# Design review: a minibinder against a deazaflavin-dependent oxidoreductase

The binder covered a broad, chemically mixed surface of its target, a deazaflavin-dependent oxidoreductase of the nitroreductase family from the Terrabacteria group. Strands near the target's N terminus presented valine and leucine side chains. Around them lay loops rich in arginine and lysine, and a cluster of tyrosines from later in the chain.

Target sequence: MPVIELTTIGRKSGQERAVLLTSPLQEGDTLVVVASRGGDDHHPAWYLNLVQNPQVGVVLKGQPKQQMTARVATSAERERMWPTVTATYKGYAGYQSKTDREIPLVLLEPIS

Starting minibinder, 93 residues: QLILSVNPLPKGVKSDDDVSIIEIEVETEDDVEKVLKFLKKKFPNVYVKVPSYDEDEGVYYIYLLVPHNEFKKVLKALKKKFPNFKVFPLDHK

Here is the predicted structure of the unmutated complex.
Amino acid sequence: MPVIELTTIGRKSGQERAVLLTSPLQEGDTLVVVASRGGDDHHPAWYLNLVQNPQVGVVLKGQPKQQMTARVATSAERERMWPTVTATYKGYAGYQSKTDREIPLVLLEPIS
Amino acid sequence: QLILSVNPLPKGVKSDDDVSIIEIEVETEDDVEKVLKFLKKKFPNVYVKVPSYDEDEGVYYIYLLVPHNEFKKVLKALKKKFPNFKVFPLDHK
């Protein structure tokens, strides 16, 4: 699972916020990330930020920071991807079991 | 050019595929210093991203890159030392 730095825009302050994540699944140039927050009942702040402002910065493995568009996976996409996500790291299934919140998948897409 | 390049990976780690991520959330700068002091003393081989304050959330975020083979040890030690802090294992290979 590659490590990424995800930069979102703070939904109240408008300031840039950087977090570290891994991507358990890539489809072409799209990176899939998991809004798990270790199975907490509340969404991570970076998820709430990118729902409000989908333009995000991504740093991947020695590459310069690039702008991407964030999108929440549809129910059909999540159903398709979740088996691969949990096979890559079984801990995501454990996080899902700790909360009634359906843990979102987020697609980080290249700006076309 | 960023923390996700070859420097500053944890000591003895050659690839970002060999690390795990821990997030720590604390409310005060004093608590940040307690965490940093503990990590420097007990786990000097862990990379710590420069802590940042998120005014929207009212918390300090501390991100750790931990060698994969030390992940469980570091996580257990943090939860034992700081039982009242929020410590999230984000991703583990």

Every structure and binding outcome described here was predicted by computation, and none was measured. Each mutant was made from the best design so far and compared with it. Substitutions came three at a time, so any role assigned to one of them is an inference.

## 1. L4M/D56S/L90K

L4M/D56S/L90K greatly reduced predicted binding, and the starting design was kept. The mutant could not be placed reliably on the target, leaving only the old contacts as a guide. Binder D56 had hydrogen-bonded to the backbone of target R11, K12 and S13. A carboxylate suits such a run of backbone amides, and a shorter, neutral serine probably could not replace it. Binder L4 had rested against target V3 and I4, while L90K put a positive charge near target R37.

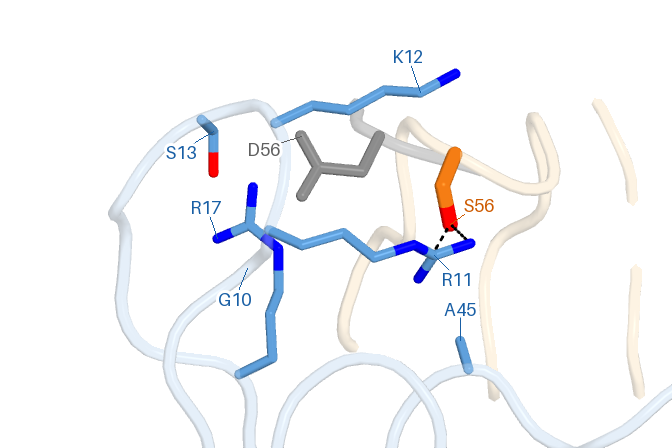
Binder D56S beside target G10, R11, K12 and S13, with the old side chain gray, the new one orange and target residues blue. These views use one predicted model apiece and draw its polar contacts as dashes; the text goes by what most predictions agree on, which may be fewer bonds.

## 2. D17G/D91G/K93N

With D17G/D91G/K93N, predicted binding was improved, and all three substitutions were carried forward. Binder G91 gave up the aspartate's hydrogen bonds to target T22 and Y92, binder N93 settled against target M1, and binder G17 made no lasting contact. Elsewhere, binder K49 gained a salt bridge to target E5, and the binder backbone bonded to target Q15. Glycine may have let the binder seat more comfortably, or spared it the cost of partly burying a charge.

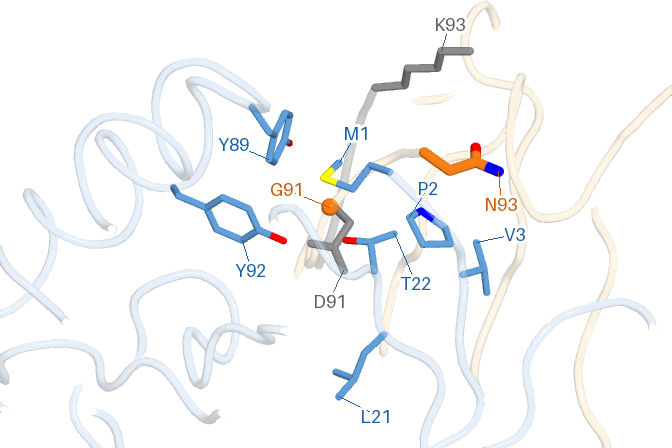
Binder D91G and K93N near target M1, T22, Y89 and Y92.

## 3. I21K/D56T/Y61W

Predicted binding was sharply reduced by I21K/D56T/Y61W, which gave no dependable complex and was dropped. Binder I21 had sat on the largely nonpolar patch of target V3, L20, L21 and T22, an unlikely home for lysine. Threonine removed the carboxylate that held the target's R11–S13 loop, and tryptophan replaced a tyrosine that had hydrogen-bonded to target R17. Any of these could have contributed.

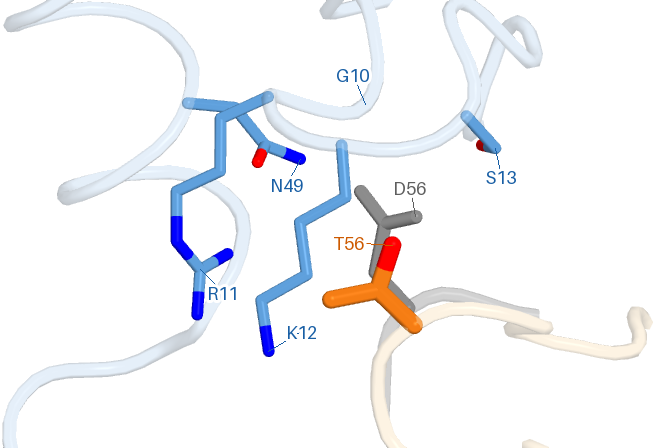
Binder D56T, with the mutant laid onto the earlier design's pose, beside target G10, R11, K12 and S13.

## 4. Q1G/V6I/I21L

Q1G/V6I/I21L left predicted binding essentially unchanged and was not adopted. Binder positions 1 and 6 had no stable contact before or after. Binder L21 still met target L20, L21 and T22, though not V3. The binder shifted, losing the salt bridge from its D54 to target R17 while its E55, E57 and K86 paired with target R17, R37 and D40, respectively. These exchanges may have roughly cancelled.

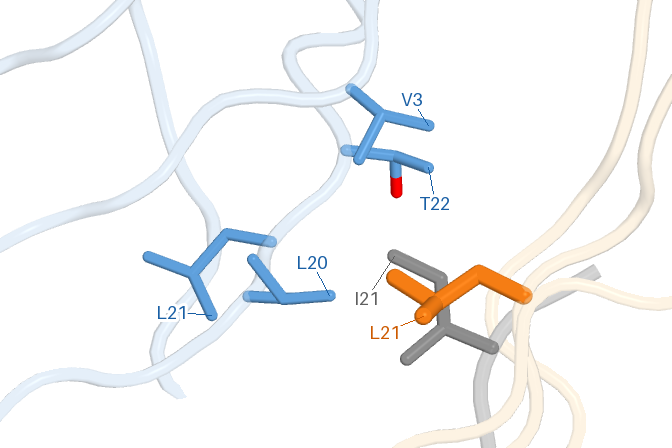
Binder I21L against target V3, L20, L21 and T22.

## 5. D16K/I21M/E55L

The D16K/I21M/E55L mutant had reduced predicted binding and was set aside. Binder M21 reached the same target residues as leucine had, so its lost contact with target V3 was a poor explanation. Binder L55 kept the backbone bond to target Q15, and binder K16 lost a faint contact with target M1, P2 and K61. Indirect losses may have mattered more: binder Y61 and Y63 let go of target R17, and binder L65 left target L20.

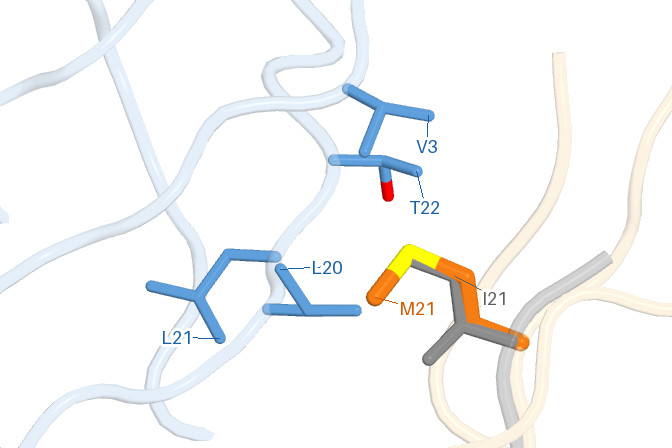
Binder I21M with target V3, L20, L21 and T22.

## 6. F71Y/G91D/N93K

F71Y/G91D/N93K, which restored two starting residues, reduced predicted binding and was not kept. Binder D91 again hydrogen-bonded to target T22, but binder K93 no longer lay against target M1, and the backbone bonds to target Q15 disappeared. Binder position 71 stayed at the fringe of the interface. This partial reversal suggested that G91, N93 or both had contributed to the gain in mutant 2.

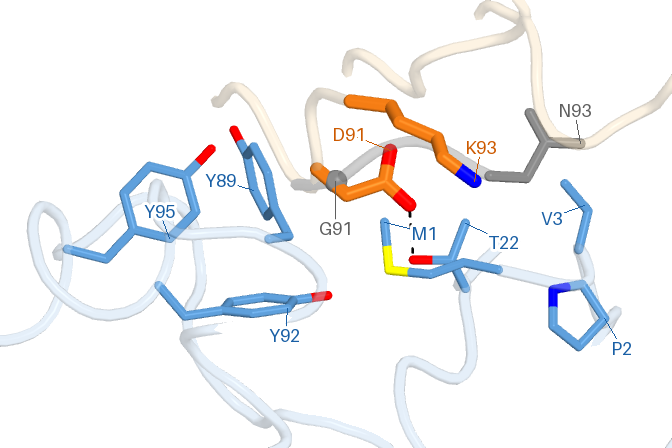
Binder G91D and N93K near target M1, T22, Y89 and Y92.

## 7. K14E/V19F/E25Q

Predicted binding was reduced with K14E/V19F/E25Q, so the best design so far stood. Neutral glutamine could not maintain the salt bridge from binder E25 to target R37, a plausible cost. The other substitutions offered little in return: binder E14 only grazed target K61, and binder F19 found no steady partner. Binder Y61 and Y63 also lost their contacts with target R17.

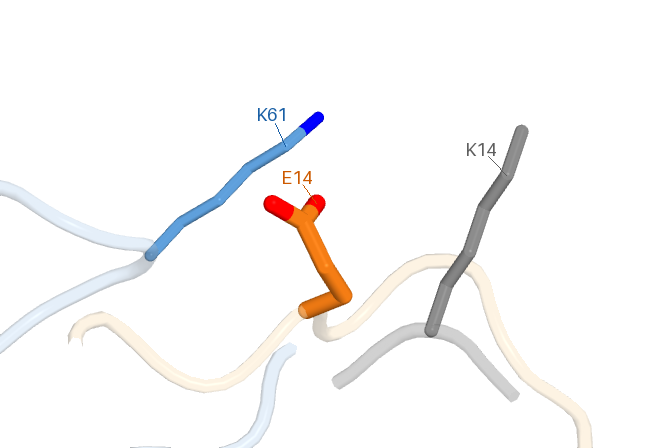
Binder K14E beside target K61.

## 8. V19E/E25M/D56E

V19E/E25M/D56E strongly reduced predicted binding and was discarded. Binder E56 still bonded to the backbone of the target's R11–S13 loop, but lost the bond to that serine's side chain. The whole binder shifted, perhaps to accommodate the longer glutamate. Salt bridges from binder positions 25 and 54 to target R37 and R17 were lost, and new ones, including binder E19 to target K61, apparently did not compensate.

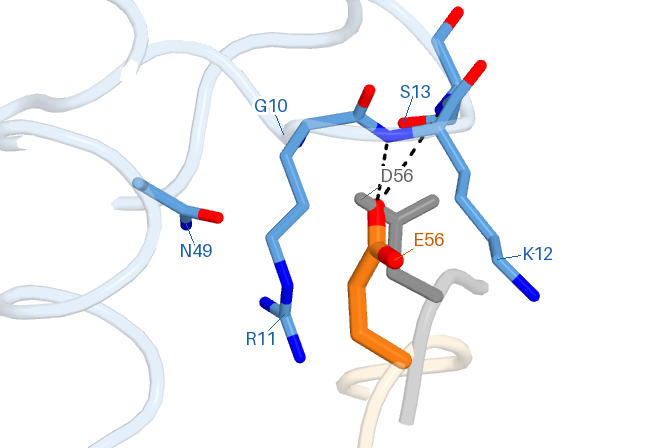
Binder D56E at the loop of target G10, R11, K12 and S13.

## 9. E25D/D54N/N93D

For E25D/D54N/N93D, predicted binding was greatly reduced, and nothing was carried forward. Binder D25 preserved the salt bridge to target R37. Binder N54 remained against target R17 but could no longer pair with its charge, which made this similarly sized replacement a likely contributor. Binder D93 also exchanged the contact with target M1 for one with target Y89.

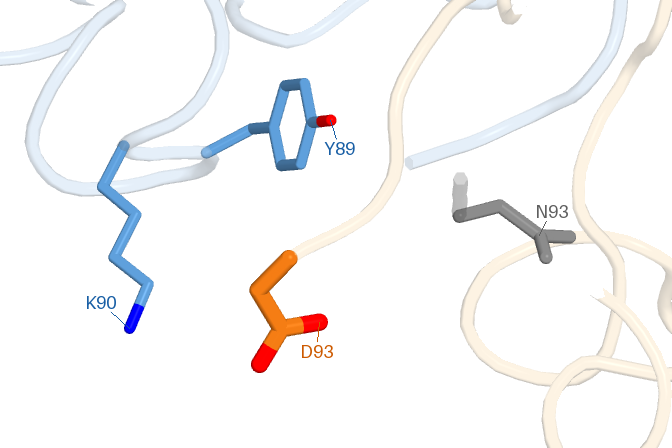
Binder N93D near target Y89 and K90, with the old binder laid onto the new pose.

## 10. E57K/F88W/P89K

E57K/F88W/P89K reduced predicted binding severely and was rejected. No trustworthy bound arrangement emerged. Binder E57 had formed a salt bridge with target R11, binder F88 had lain across target R37 and D40, and binder P89 had met target G38 and Y95. Adding two lysines opposite an arginine-rich surface probably caused repulsion, although the bulkier tryptophan may also have interfered.

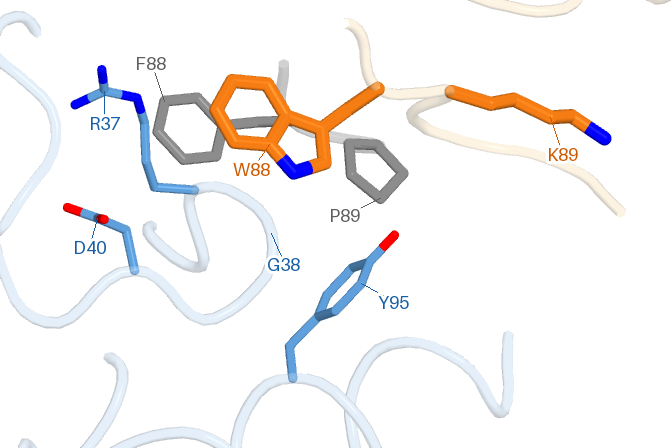
Binder P89K and F88W with target R37, G38, D40 and Y95.

## 11. Y53H/F88Y/G91A

Y53H/F88Y/G91A showed reduced predicted binding and was not retained. Binder Y88 added a hydrogen bond to target D40, and binder A91 sat closer to target T22 and Y89. However, binder H53 and E55 lost the backbone bonds to target Q15, and binder Y61 and Y63 disengaged from target R17. Closer contact at one end may have unsettled the other.

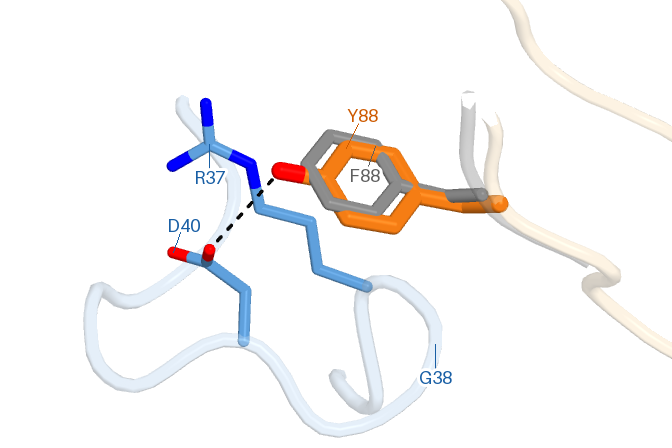
Binder F88Y beside target R37, G38 and D40.

## 12. P8D/S15T/I21L

P8D/S15T/I21L improved predicted binding and became the best design so far. Binder T15, with its extra methyl group, rested against target V3 and K61, where serine had only brushed the lysine. Binder D8 made no steady contact, yet nearby binder S5 and V6 gained hydrogen bonds to target E5, and V6 reached target V59. Binder L21 covered target L20, L21 and T22, as in mutant 4. Since that mutant had brought no gain, the loop substitutions seemed the likelier source.

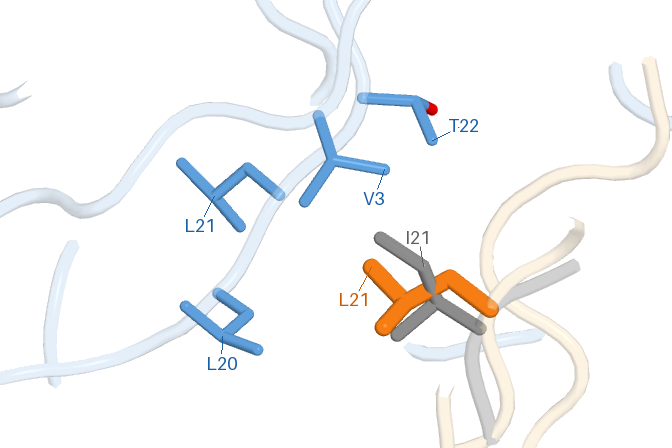
Binder I21L facing target V3, L20, L21 and T22.

## 13. P10S/L21W/K86E

Predicted binding was much reduced in P10S/L21W/K86E, and mutant 12 remained the parent. Binder S10 kept the backbone bond to target K61, and K86E removed a positive charge from beside target R37, so neither looked harmful. Binder W21 reached target V3 and hydrogen-bonded to the backbone of target L20, but no longer nestled against that leucine. Its large ring may have fitted the patch poorly, and binder V6 also lost its bond to target E5.

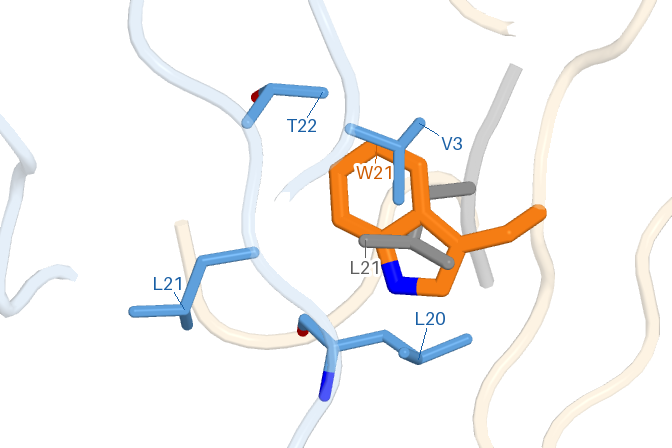
Binder L21W among target V3, L20, L21 and T22.

## 14. E55Y/E57D/P89S

After E55Y/E57D/P89S, predicted binding was about the same, and the substitutions were not taken up. Binder Y55 leaned on target R17 instead of S13, while binder D57 switched its salt bridge from target R11 to R37. Binder S89 retained the backbone bond to target Y95 and added bonds to target Y89. These gains may have been offset by binder D56 losing part of its hold on the target loop.

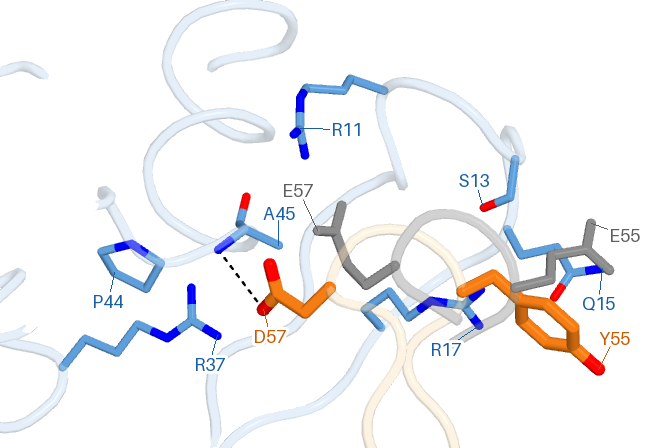
Binder E57D and E55Y with target R11, S13, R17, R37 and A45.

## 15. V13I/E23K/D54R

V13I/E23K/D54R greatly reduced predicted binding and was dropped. Binder R54 reversed the charge that had paired with target R17 and bonded instead to the backbone of target A18. As in mutant 9, losing this acid accompanied a large decline. E23K may have added repulsion near target R37. Binder I13 lost the backbone bond to target K61, and binder D56 loosened at target G10 and R11.

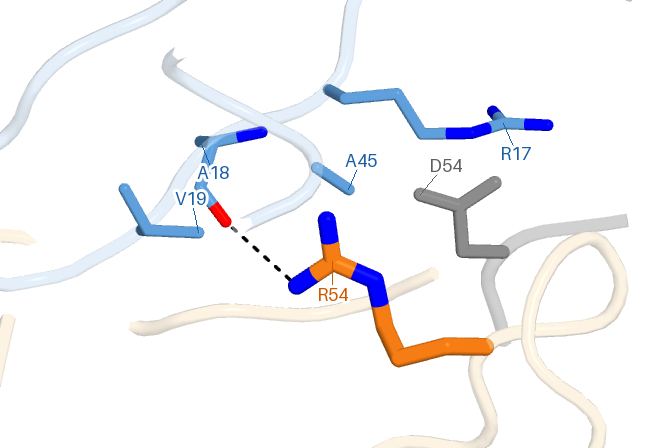
Binder D54R near target R17, A18 and V19.

## 16. Y61W/P89R/L90V

With Y61W/P89R/L90V, predicted binding was reduced, leaving the best design so far in place. Binder W61 had no stable partner. Binder R89 kept the backbone bond to target Y95 and engaged target Y89, while binder V90 retained the bond to target T22 but not Y92. Neighbouring binder F88 lost contact with target G38 and D40, suggesting that this strand sat less well.

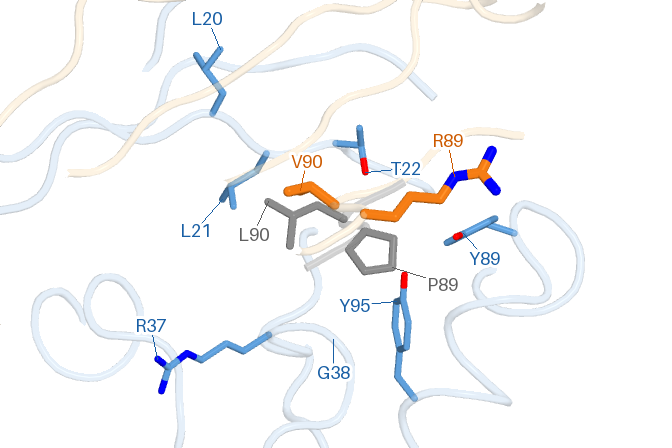
Binder L90V and P89R beside target L21, T22, Y89 and Y95.

## 17. D8P/T15S/G91D

D8P/T15S/G91D, a return to three starting residues, reduced predicted binding and was not adopted. Binder S15 lost touch with target V3 and K61, and binder S5 and V6 released target E5. Because binder L21 was still present, this supported a role for D8 or T15 in seating the loop. Binder D91 regained hydrogen bonds to target T22 and Y92, again without an overall benefit.

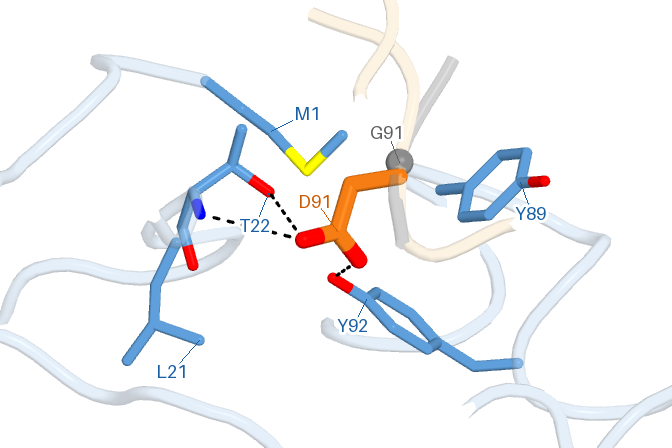
Binder G91D with target T22, Y89 and Y92.

## 18. V6I/V13I/Y61E

Predicted binding was improved by V6I/V13I/Y61E, and the set was carried forward. Binder E61 formed a salt bridge with target R17, where the tyrosine had only skimmed target A45. The larger binder I6 added nonpolar contact with target V3 and I4, while binder I13 kept the backbone bond to target K61. The new charge pair was a plausible contributor. V6I had brought no evident gain in mutant 4, but may have helped now that its loop lay against the target.

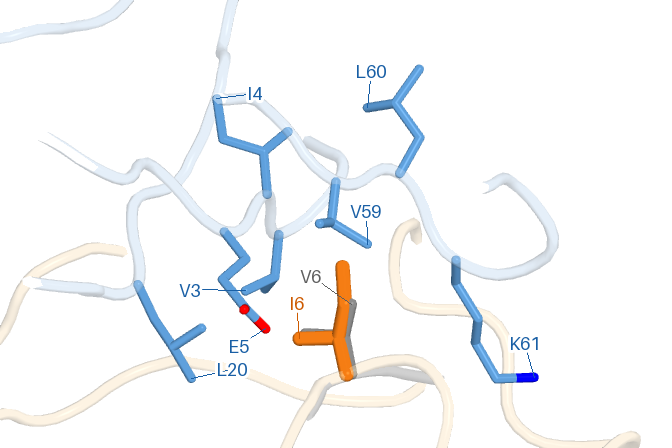
Binder V6I against target V3, I4, E5, V59 and K61.

## 19. L9R/L90E/N93L

L9R/L90E/N93L sharply reduced predicted binding and was rejected. Binder L9 had lain along target K61, whereas arginine, possibly repelled, made no lasting contact. The surrounding binder loop also lost hydrogen bonds to target E5 and K61. Binder E90 traded the backbone bond to target T22 for bonds to target S36, R37 and G38, and binder L93 left target M1 for Y89. Both ends of the binder thus seemed disturbed.

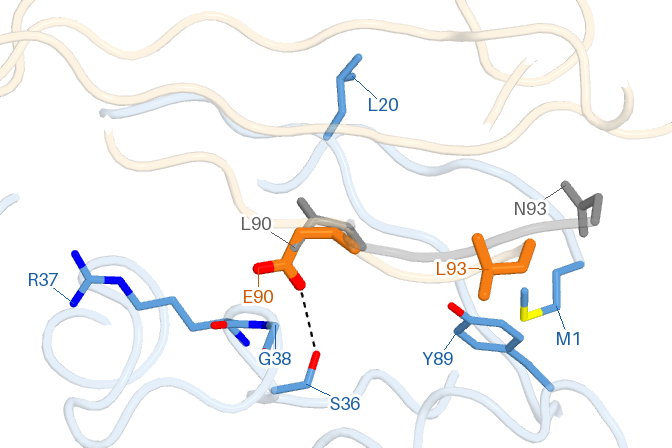
Binder L90E and N93L near target M1, S36, R37, G38 and Y89.

## The resulting design

Mutant 18 was the best design overall, with predicted binding greatly improved over the start. It carried V6I/P8D/V13I/S15T/D17G/I21L/Y61E/D91G/K93N, and its interface was modelled with confidence.

Final sequence: QLILSINDLPKGIKTDGDVSLIEIEVETEDDVEKVLKFLKKKFPNVYVKVPSYDEDEGVYEIYLLVPHNEFKKVLKALKKKFPNFKVFPLGHN

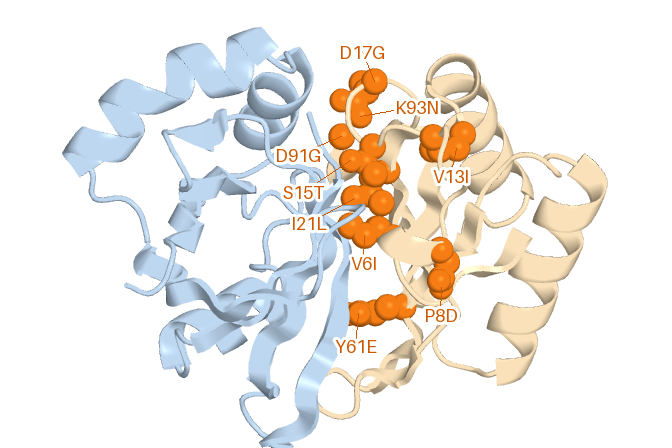
The whole final complex, with the target pale blue, the binder pale orange and side chains that differ from the start as orange spheres.

## What this target wants from a binder

The predictions favored acidic side chains facing the target's basic surface: binder D56 at the R11–S13 loop, D54 and E61 at target R17, E25 at target R37, and E57 at target R11. Every mutant that replaced binder D54 or D56 fared far worse, even when the change was conservative. Aspartate appeared tolerable at binder position 57.

Over the target's nonpolar strands, they favored medium-sized aliphatic residues, with leucine or isoleucine at binder position 21, supported by binder Y63 and L65. Binder I6, L9 and T15 lay against target K61 and its surroundings, alongside backbone hydrogen bonds from the same loop. Near the binder's C terminus, the preferred combination was F88 and L90 against target R37, a small G91, and N93 beside target M1.

The predictions argued against lysine or tryptophan at binder position 21, aspartate at 91, and charged residues at 90. They also disfavored new positive charges at binder positions 9, 54, 57 and 89, although none of these substitutions was tested alone.